Q: What part of the target does this binder cover?

A: The target is a DUF3859 domain-containing protein from Roseobacteraceae. The covered surface combines two stretches of strand with neighboring loops. It is mixed in character: an exposed phenylalanine and other hydrophobic residues sit close to aspartates and an arginine. Structures and outcomes alike are computed, from predicted interface scores; nothing here has been measured, so whether any design really binds is unknown.

Q: These are the two chains, each numbered from its first residue.
Target sequence: MRLCCFILMSALVATHAQAQQSPVEMLDFGVICDVETNGQIDAPETASGVLNLIDQNREIDVTTTEVPAHLGLSFGLRTRMQPDTSMRGLRMVVTHPPMGPNNITRQSWAAPMAAGQTGVNLYTFDNKHELVKGIWRFQLMFSDAVLLEKVFEVLPKGTVPAVQHTCLGQSLTS
Starting binder: MIEDFSPEDQKIIEELLKKAEEEVKGKGLELAAIGRIKETNKYNFWFAKANTLKIDLISYIAQ

Structure prediction before any mutation:
Amino acid sequence: MRLCCFILMSALVATHAQAQQSPVEMLDFGVICDVETNGQIDAPETASGVLNLIDQNREIDVTTTEVPAHLGLSFGLRTRMQPDTSMRGLRMVVTHPPMGPNNITRQSWAAPMAAGQTGVNLYTFDNKHELVKGIWRFQLMFSDAVLLEKVFEVLPKGTVPAVQHTCLGQSLTS
Amino acid sequence: MIEDFSPEDQKIIEELLKKAEEEVKGKGLELAAIGRIKETNKYNFWFAKANTLKIDLISYIAQ
Repeated sequence: MRLCCFILMSALVATHAQAQQSPVEMLDFGVICDVETNGQIDAPETASGVLNLIDQNREIDVTTTEVPAHLGLSFGLRTRMQPDTSMRGLRMVVTHPPMGPNNITRQSWAAPMAAGQTGVNLYTFDNKHELVKGIWRFQLMFSDAVLLEKVFEVLPKGTVPAVQHTCLGQSLTS
Repeated sequence: MIEDFSPEDQKIIEELLKKAEEEVKGKGLELAAIGRIKETNKYNFWFAKANTLKIDLISYIAQ
């Protein structure tokens, strides 16, 4: 792939487009049994209006797209920005079945990543009304363009053996 | 985005970005990211299309 352009008295080689090549890669996805938070910021496009800040080096506890509806459980994506790459305006957008008294189906928050930085973007079931079962879609977006997408299914409490085994040994509800 | 680079690179990026934008003109693409890879002396421009997963990469190699 090459670009031919004579701007700097140099031979410029153009590369052809690859439809799936992205400045951000998905590292993994799944469930985190519990997560420590360190501060909050305003996130007016979320149900709670806030985004809890977490360690961006936190790893996934269970790699799965099946998520049991347990209070305190978190799930989502780990991503990485290409090295030496600057990008602004990244948002995580989550769509889900109707939630709460206002029947919202979409939430989003700013998801900035510096060059070479790992990003972790999670949804945490903080309140009983958030335990909506069905299809949850996570999209890392730039403007209206979808950079990455992952689909999860939220299932009844106690119905995902891998999560039951890994997380119940630590008593998520105690 | 461009301000994250050195003043020297910013001047080069500004010139190359004009060329890249002309190349993608009329295709419904928007500049999403800029990369500067010193090891291969490359400047990368990613362009994204709304409501799709399509991302086009245009690269320039300087000598």
What connects them at the outset?

A: In the model, the binder's first strand lies alongside a target strand, with backbone hydrogen bonds from Ile34 to target Ser86 and from Arg36 to target Asp84. In the binder's opening loop, Glu3 and Asp4 form salt bridges with target Arg88. Elsewhere, binder Ala32 and Glu30 touch target Phe142, Trp46 rests on target Pro23 and Thr85, and Leu53 meets target Val146. This design is the first current lead.

Q: Take the double mutant R36K and L53K. Residue 36 is in the first strand and residue 53 in the third. What happens when both become lysine?

A: The pair is favored by the calculation, and both substitutions carry forward. Lys36 keeps the backbone hydrogen bond to target Asp84, and Lys53 still lies against target Val146. Nearby, binder Ala50, Asn51 and Thr52 lose their contacts with target Asp144 and Val146, while Ala48 gains one with target Phe142. Lysine's positive charge at 53 may suit the area around Asp144, but the two changes were not separated.

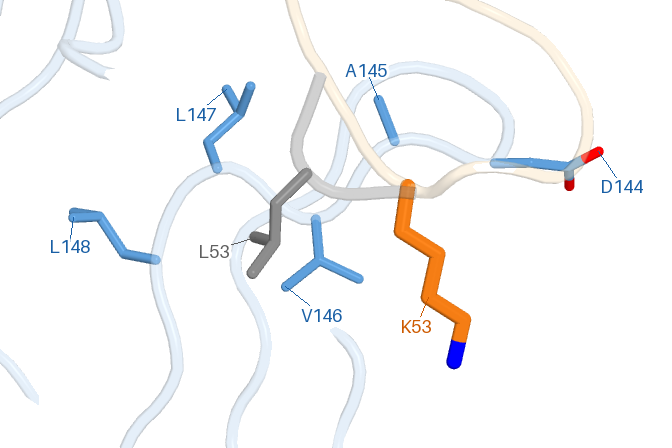
L53K in close-up, with the old side chain gray, the new one orange, and target Asp144, Ala145, Val146, Leu147 and Leu148 blue. The close-ups each come from a single predicted structure, whose polar contacts are dashed; only those that persist from model to model count as bonds in the text.

Q: Next is E15D, on the binder's first helix, where Glu15 has no steady contact with the target. Does a shorter acid matter?

A: The calculation neither favors nor disfavors it, so Glu15 stays in the current lead. Asp15 has no steady target contact either. A few peripheral contacts disappear, including binder Lys19 with target Leu12 and binder Tyr60 with target Ala14. The small effect probably reflects a conservative change, acid for acid, away from the main interface.

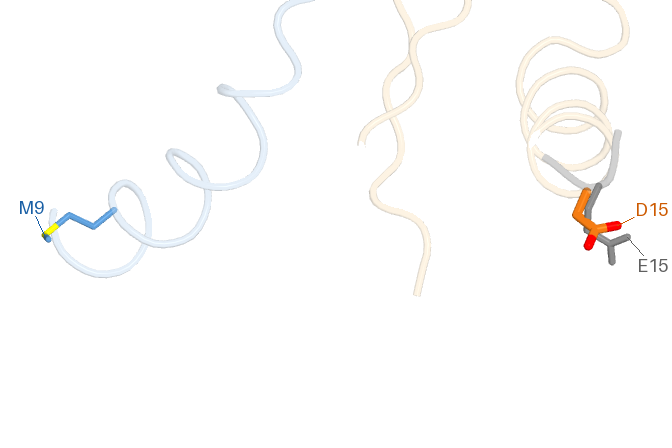
E15D in close-up, with target Met9.

Q: M1L changes the first loop residue. Met1 hydrogen-bonds to target Ser86 through its backbone and lies against target Ser86 and Met87. What does leucine do?

A: Its predicted rank is about level with the current lead, which remains unchanged. Leu1 keeps the backbone bond and both neighbors, and also reaches target Arg88. Binder Lys53 gains a salt bridge with target Glu149, though this brings no clear benefit. One hydrophobic side chain has replaced another, which likely explains the similar result.

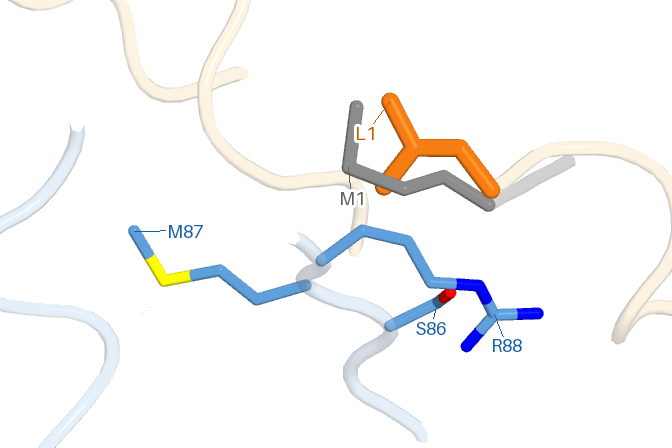
M1L in close-up, with target Ser86, Met87 and Arg88.

Q: Now G35T, in the first strand. Gly35 has only faint contact with target Asp84 and Thr85. What does a small polar side chain add there?

A: Nothing that shifts the ranking: the calculation shows no real preference, and Gly35 is retained. Thr35 does hydrogen-bond to target Thr85 and sit against it, while binder Lys38 gains a salt bridge with target Asp84. However, the pose shifts, binder Met1 leaves target Met87, and binder Trp46 loses a side-chain hydrogen bond to the backbone of target Gln21. These gains and losses may offset each other.

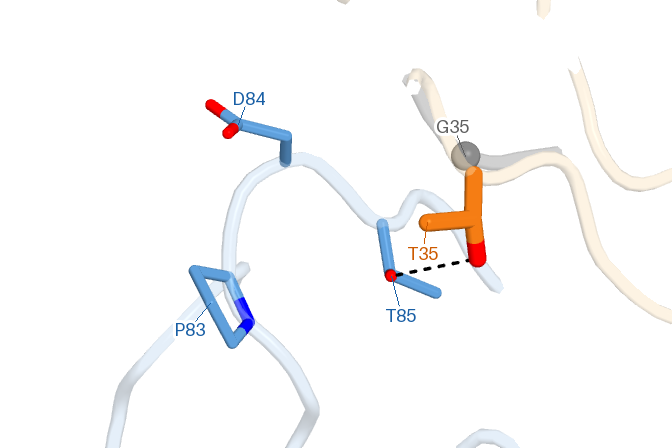
G35T in close-up, with target Pro83, Asp84 and Thr85.

Q: I61L is near the end of the third strand, where Ile61 shares a backbone hydrogen bond with target Val13. How does leucine fare?

A: It is neither favored nor disfavored, and Ile61 stays. Leu61 has only a faint contact with Val13, without the backbone bond, and binder Ile58 no longer touches target His16. The model therefore appears to place little weight on this outer contact.

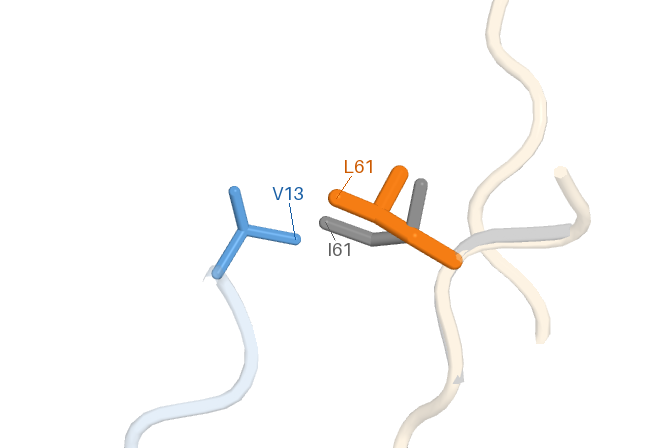
I61L in close-up, with target Val13.

Q: A48Y puts a large aromatic residue in the second strand, where Ala48 touches target Phe142. What is the result?

A: This mutant is favored by the calculation and becomes the current lead, so Tyr48 carries forward. Tyr48 keeps the contact with Phe142 and extends to target Ser143 and Ala145. The likely reason is size: the aromatic ring covers more of this partly hydrophobic patch than alanine's methyl group can.

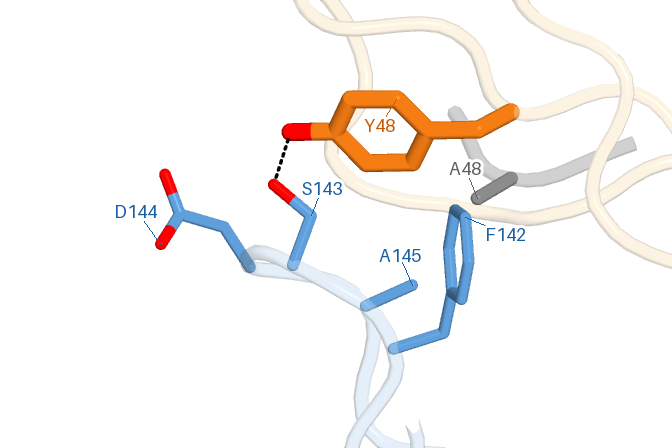
A48Y in close-up, with target Phe142, Ser143, Asp144 and Ala145.

Q: Return to position 53 with K53N. In the current lead, Lys53 lies against target Asp144. Can asparagine replace it?

A: The substitution is disfavored by the calculation, so Lys53 stays. Asn53 has only slight contact with Asp144. Contacts also disappear between binder Glu30 and target Phe142, and between binder Ile55 and target Pro23. Asparagine is shorter and uncharged, so it probably cannot replace lysine beside an aspartate.

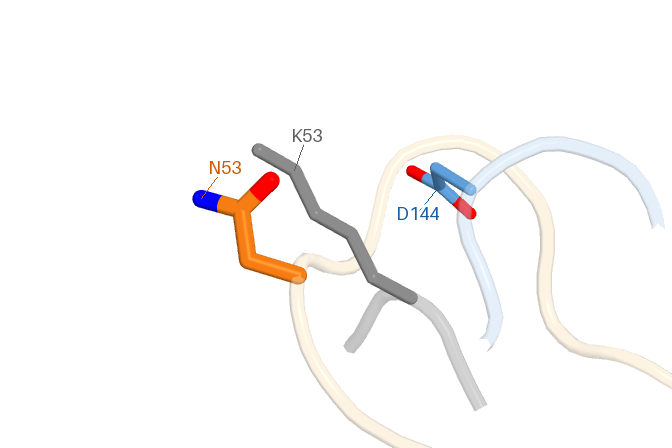
K53N in close-up, with target Asp144.

Q: K42R and L57M come together. Lys42, in the second strand, has faint contact with target Gln18; Leu57, in the third, lightly meets target His16, Ala17 and Gln21. Does the pair change anything?

A: Not noticeably: the calculation rates it about equal, and neither substitution is kept. Arg42 has no steady contact, while Met57 settles against target Ala19 and Gln20. Binder Ile55 exchanges target Pro23 for Phe142 and Ala145. The contacts move without a clear net gain, and the separate effects remain unknown.

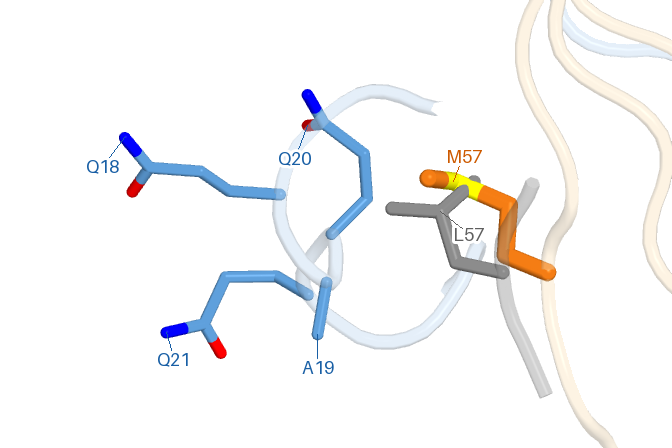
L57M in close-up, with target Gln18, Ala19, Gln20 and Gln21.

Q: E3W replaces an acid in the first loop. Glu3 forms a salt bridge with target Arg88. Could tryptophan's large ring serve instead?

A: It is strongly disfavored by the calculation, and Glu3 remains. Trp3 has only faint contact with Arg88, and binder Met1 also loses target Met87. The probable cause is charge: tryptophan is neutral and cannot form the salt bridge that glutamate makes with arginine.

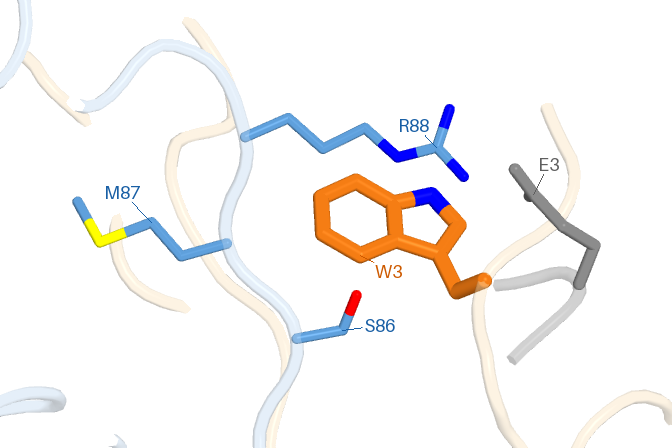
E3W in close-up, with target Ser86, Met87 and Arg88.

Q: L31M and A32G alter neighbors in the first strand. Leu31 touches target Phe142 faintly, while Ala32 sits firmly against it. What follows?

A: The calculation heavily disfavors this double mutant, so Leu31 and Ala32 stay. Met31 still has faint contact with Phe142, but Gly32 keeps only slight contacts there and with target Ser86, Met87 and Arg88. The pose shifts, and binder Tyr48 leaves target Ser143 for Pro23, Met87 and Leu147. Losing alanine's methyl group may contribute, but the pair cannot show which substitution does the damage.

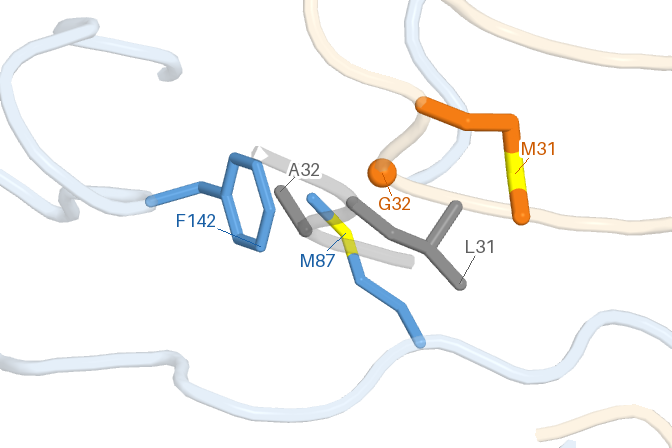
A32G and L31M in close-up, with target Met87 and Phe142.

Q: K53Y tries an aromatic residue where Lys53 meets target Asp144. Does size help here?

A: No, it is disfavored by a wide margin, and Lys53 is retained. Tyr53 makes only faint contacts with target Asp144, Ala145 and Val146. Binder Asn51 gains a backbone hydrogen bond to Asp144, but binder Glu30 loses target Phe142. As with asparagine, the lost positive charge is a plausible reason.

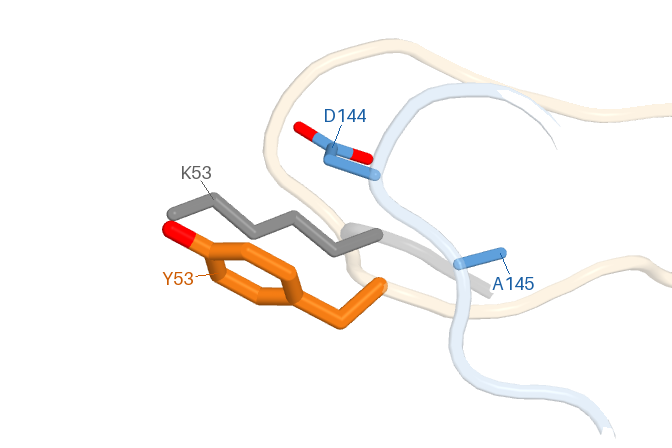
K53Y in close-up, with target Asp144 and Ala145.

Q: Y48E tests the second strand again. Tyr48 now covers target Phe142, Ser143 and Ala145. What if an acid takes its place?

A: The calculation comes down strongly against it, and Tyr48 stays. The model gives no reliable placement for this mutant, so its contacts cannot be compared. A negative charge is probably a poor substitute for an aromatic ring against Phe142, especially with target Asp144 close by.

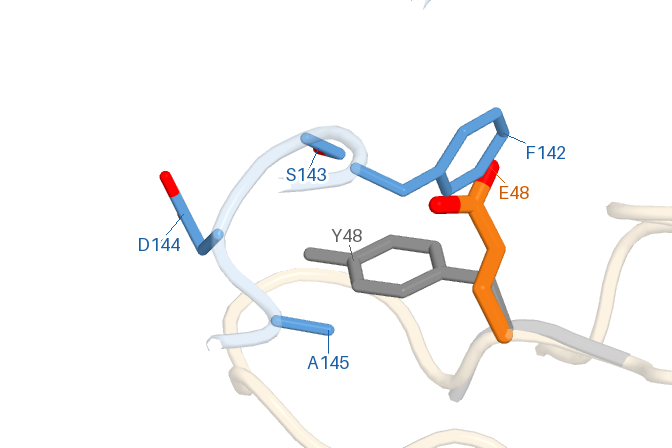
Y48E in close-up, with target Phe142, Ser143, Asp144 and Ala145.

Q: K53L and L57P are made together in the third strand. Lys53 touches target Asp144, and Leu57 makes only light contacts. What does the pair do?

A: It is disfavored, and the current lead keeps Lys53 and Leu57. Leu53 turns to target Val146 instead of Asp144, while Pro57 has faint contact with target Gln20. Binder Ile55 loses target Pro23 and Leu147. Removing the charge at 53 may matter, as in the other mutants there, but proline's share is unresolved.

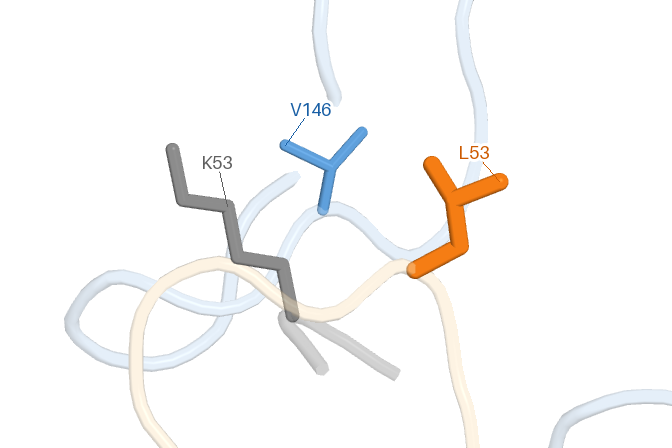
K53L in close-up, with target Val146.

Q: M1A trims the first residue, which lies against target Ser86 and Met87. How much does that side chain count?

A: Little, by this estimate: the mutant is neither favored nor disfavored, and Met1 remains. Ala1 keeps the backbone hydrogen bond to Ser86 but now touches target Arg88 rather than Ser86 and Met87. The bond does not depend on the side chain, which may be why both leucine and alanine are tolerated.

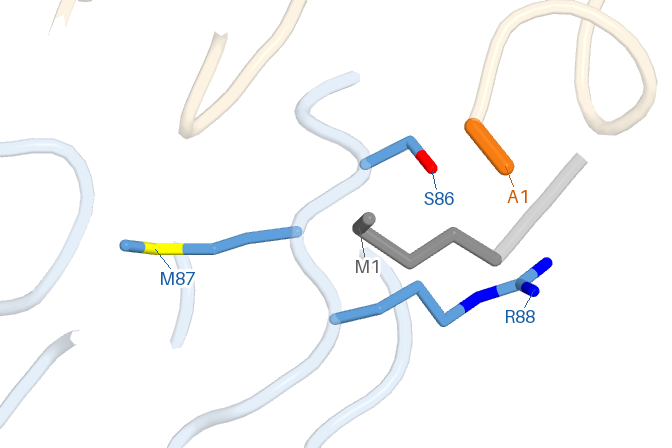
M1A in close-up, with target Ser86, Met87 and Arg88.

Q: G35M revisits the first strand, where Gly35 has only faint contacts. What does a long hydrophobic side chain do?

A: The calculation favors it, so Met35 enters the current lead. Met35 rests against target Gln20, Gln82 and Thr85, and binder Lys38 gains a salt bridge with target Asp84. In exchange, binder Trp46 loses its hydrogen bond to the Gln21 backbone and its contact with Thr85. Methionine's greater reach is the likely advantage over glycine.

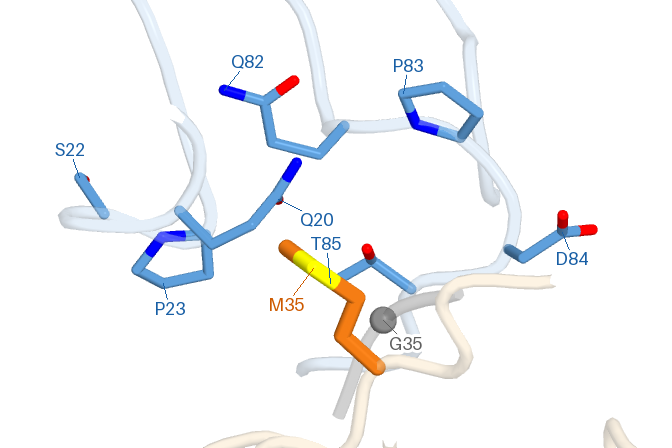
G35M in close-up, with target Gln20, Ser22, Pro23, Gln82, Pro83, Asp84 and Thr85.

Q: E30A and A33I change two first-strand positions. Glu30 touches target Phe142, and Ala33 touches target Pro23 and Met87. Does the pair work?

A: It is very much disfavored by the calculation, and both original residues stay. The mutant has no dependable modelled placement, so there are no new contacts to interpret. Isoleucine's extra bulk at 33 might crowd a close contact, but the two effects cannot be separated.

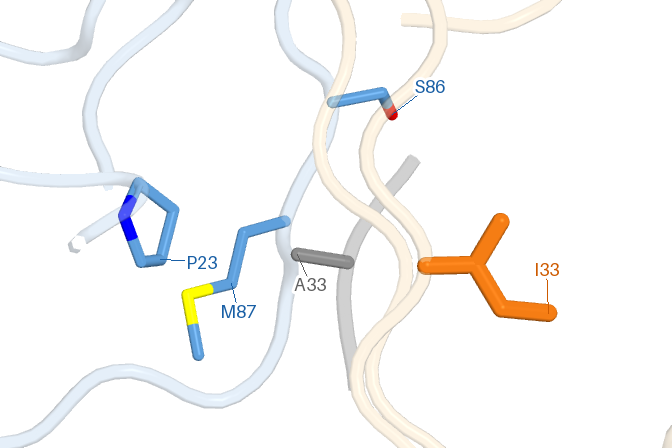
A33I in close-up, with target Pro23, Ser86 and Met87.

Q: Finally, I34S, also in the first strand. Ile34 shares a backbone hydrogen bond with target Ser86. Is serine enough?

A: Apparently not; the substitution is strongly disfavored, and Ile34 stays. Ser34 keeps the backbone bond, and binder Trp46 regains its hydrogen bond to the Gln21 backbone, although the Lys38 salt bridge with target Asp84 disappears. These contacts do not fully explain so large a drop. Replacing a bulky hydrophobic side chain with a small polar one is probably part of it.

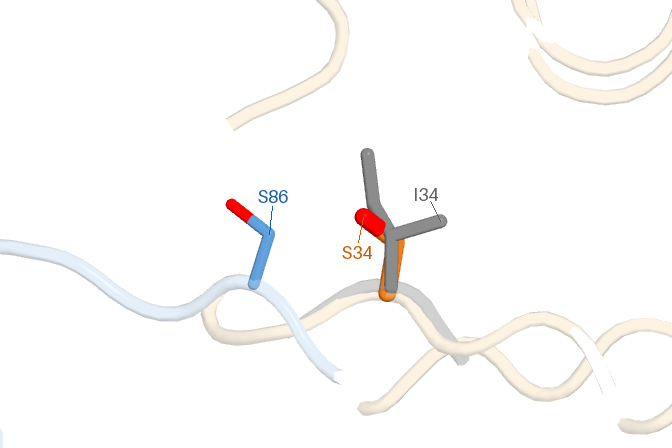
I34S in close-up, with target Ser86.

Q: Which design stands as the overall best?

A: The G35M mutant, which combines R36K, L53K, A48Y and G35M. The calculation favors it by a large margin over the starting design, and its interface is modelled with confidence.
Final binder: MIEDFSPEDQKIIEELLKKAEEEVKGKGLELAAIMKIKETNKYNFWFYKANTKKIDLISYIAQ

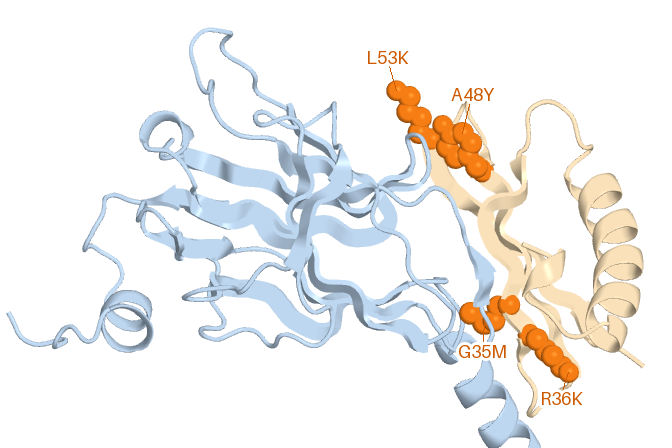
The whole final complex, with the target pale blue, the binder pale orange, and the side chains that differ from the start shown as orange spheres.

Q: What, then, does this target want from a binder?

A: The predictions favor a first strand that pairs with the target backbone at Ser86 and Asp84, with isoleucine at 34 and a long hydrophobic side chain at 35. Methionine improves on glycine there; threonine did not. At 48, an aromatic side chain suits the patch around target Phe142: tyrosine is preferred to alanine, and glutamate is to be avoided.

Charge should match its surroundings. The predictions favor an acid at 3, opposite target Arg88, and lysine at 53, near target Asp144. Asparagine and tyrosine at 53 are both disfavored, as is leucine when paired with L57P. The benefit of lysine at 36 is unproven, because it arrived with L53K.

Caution is sensible at 30 to 33, where both double mutants fare badly but the responsible residue is unknown. Position 1 tolerates a change of side chain, and the conservative changes tested at 15 and 61 make little difference. Added contacts alone are no guarantee of a better prediction, as G35T shows.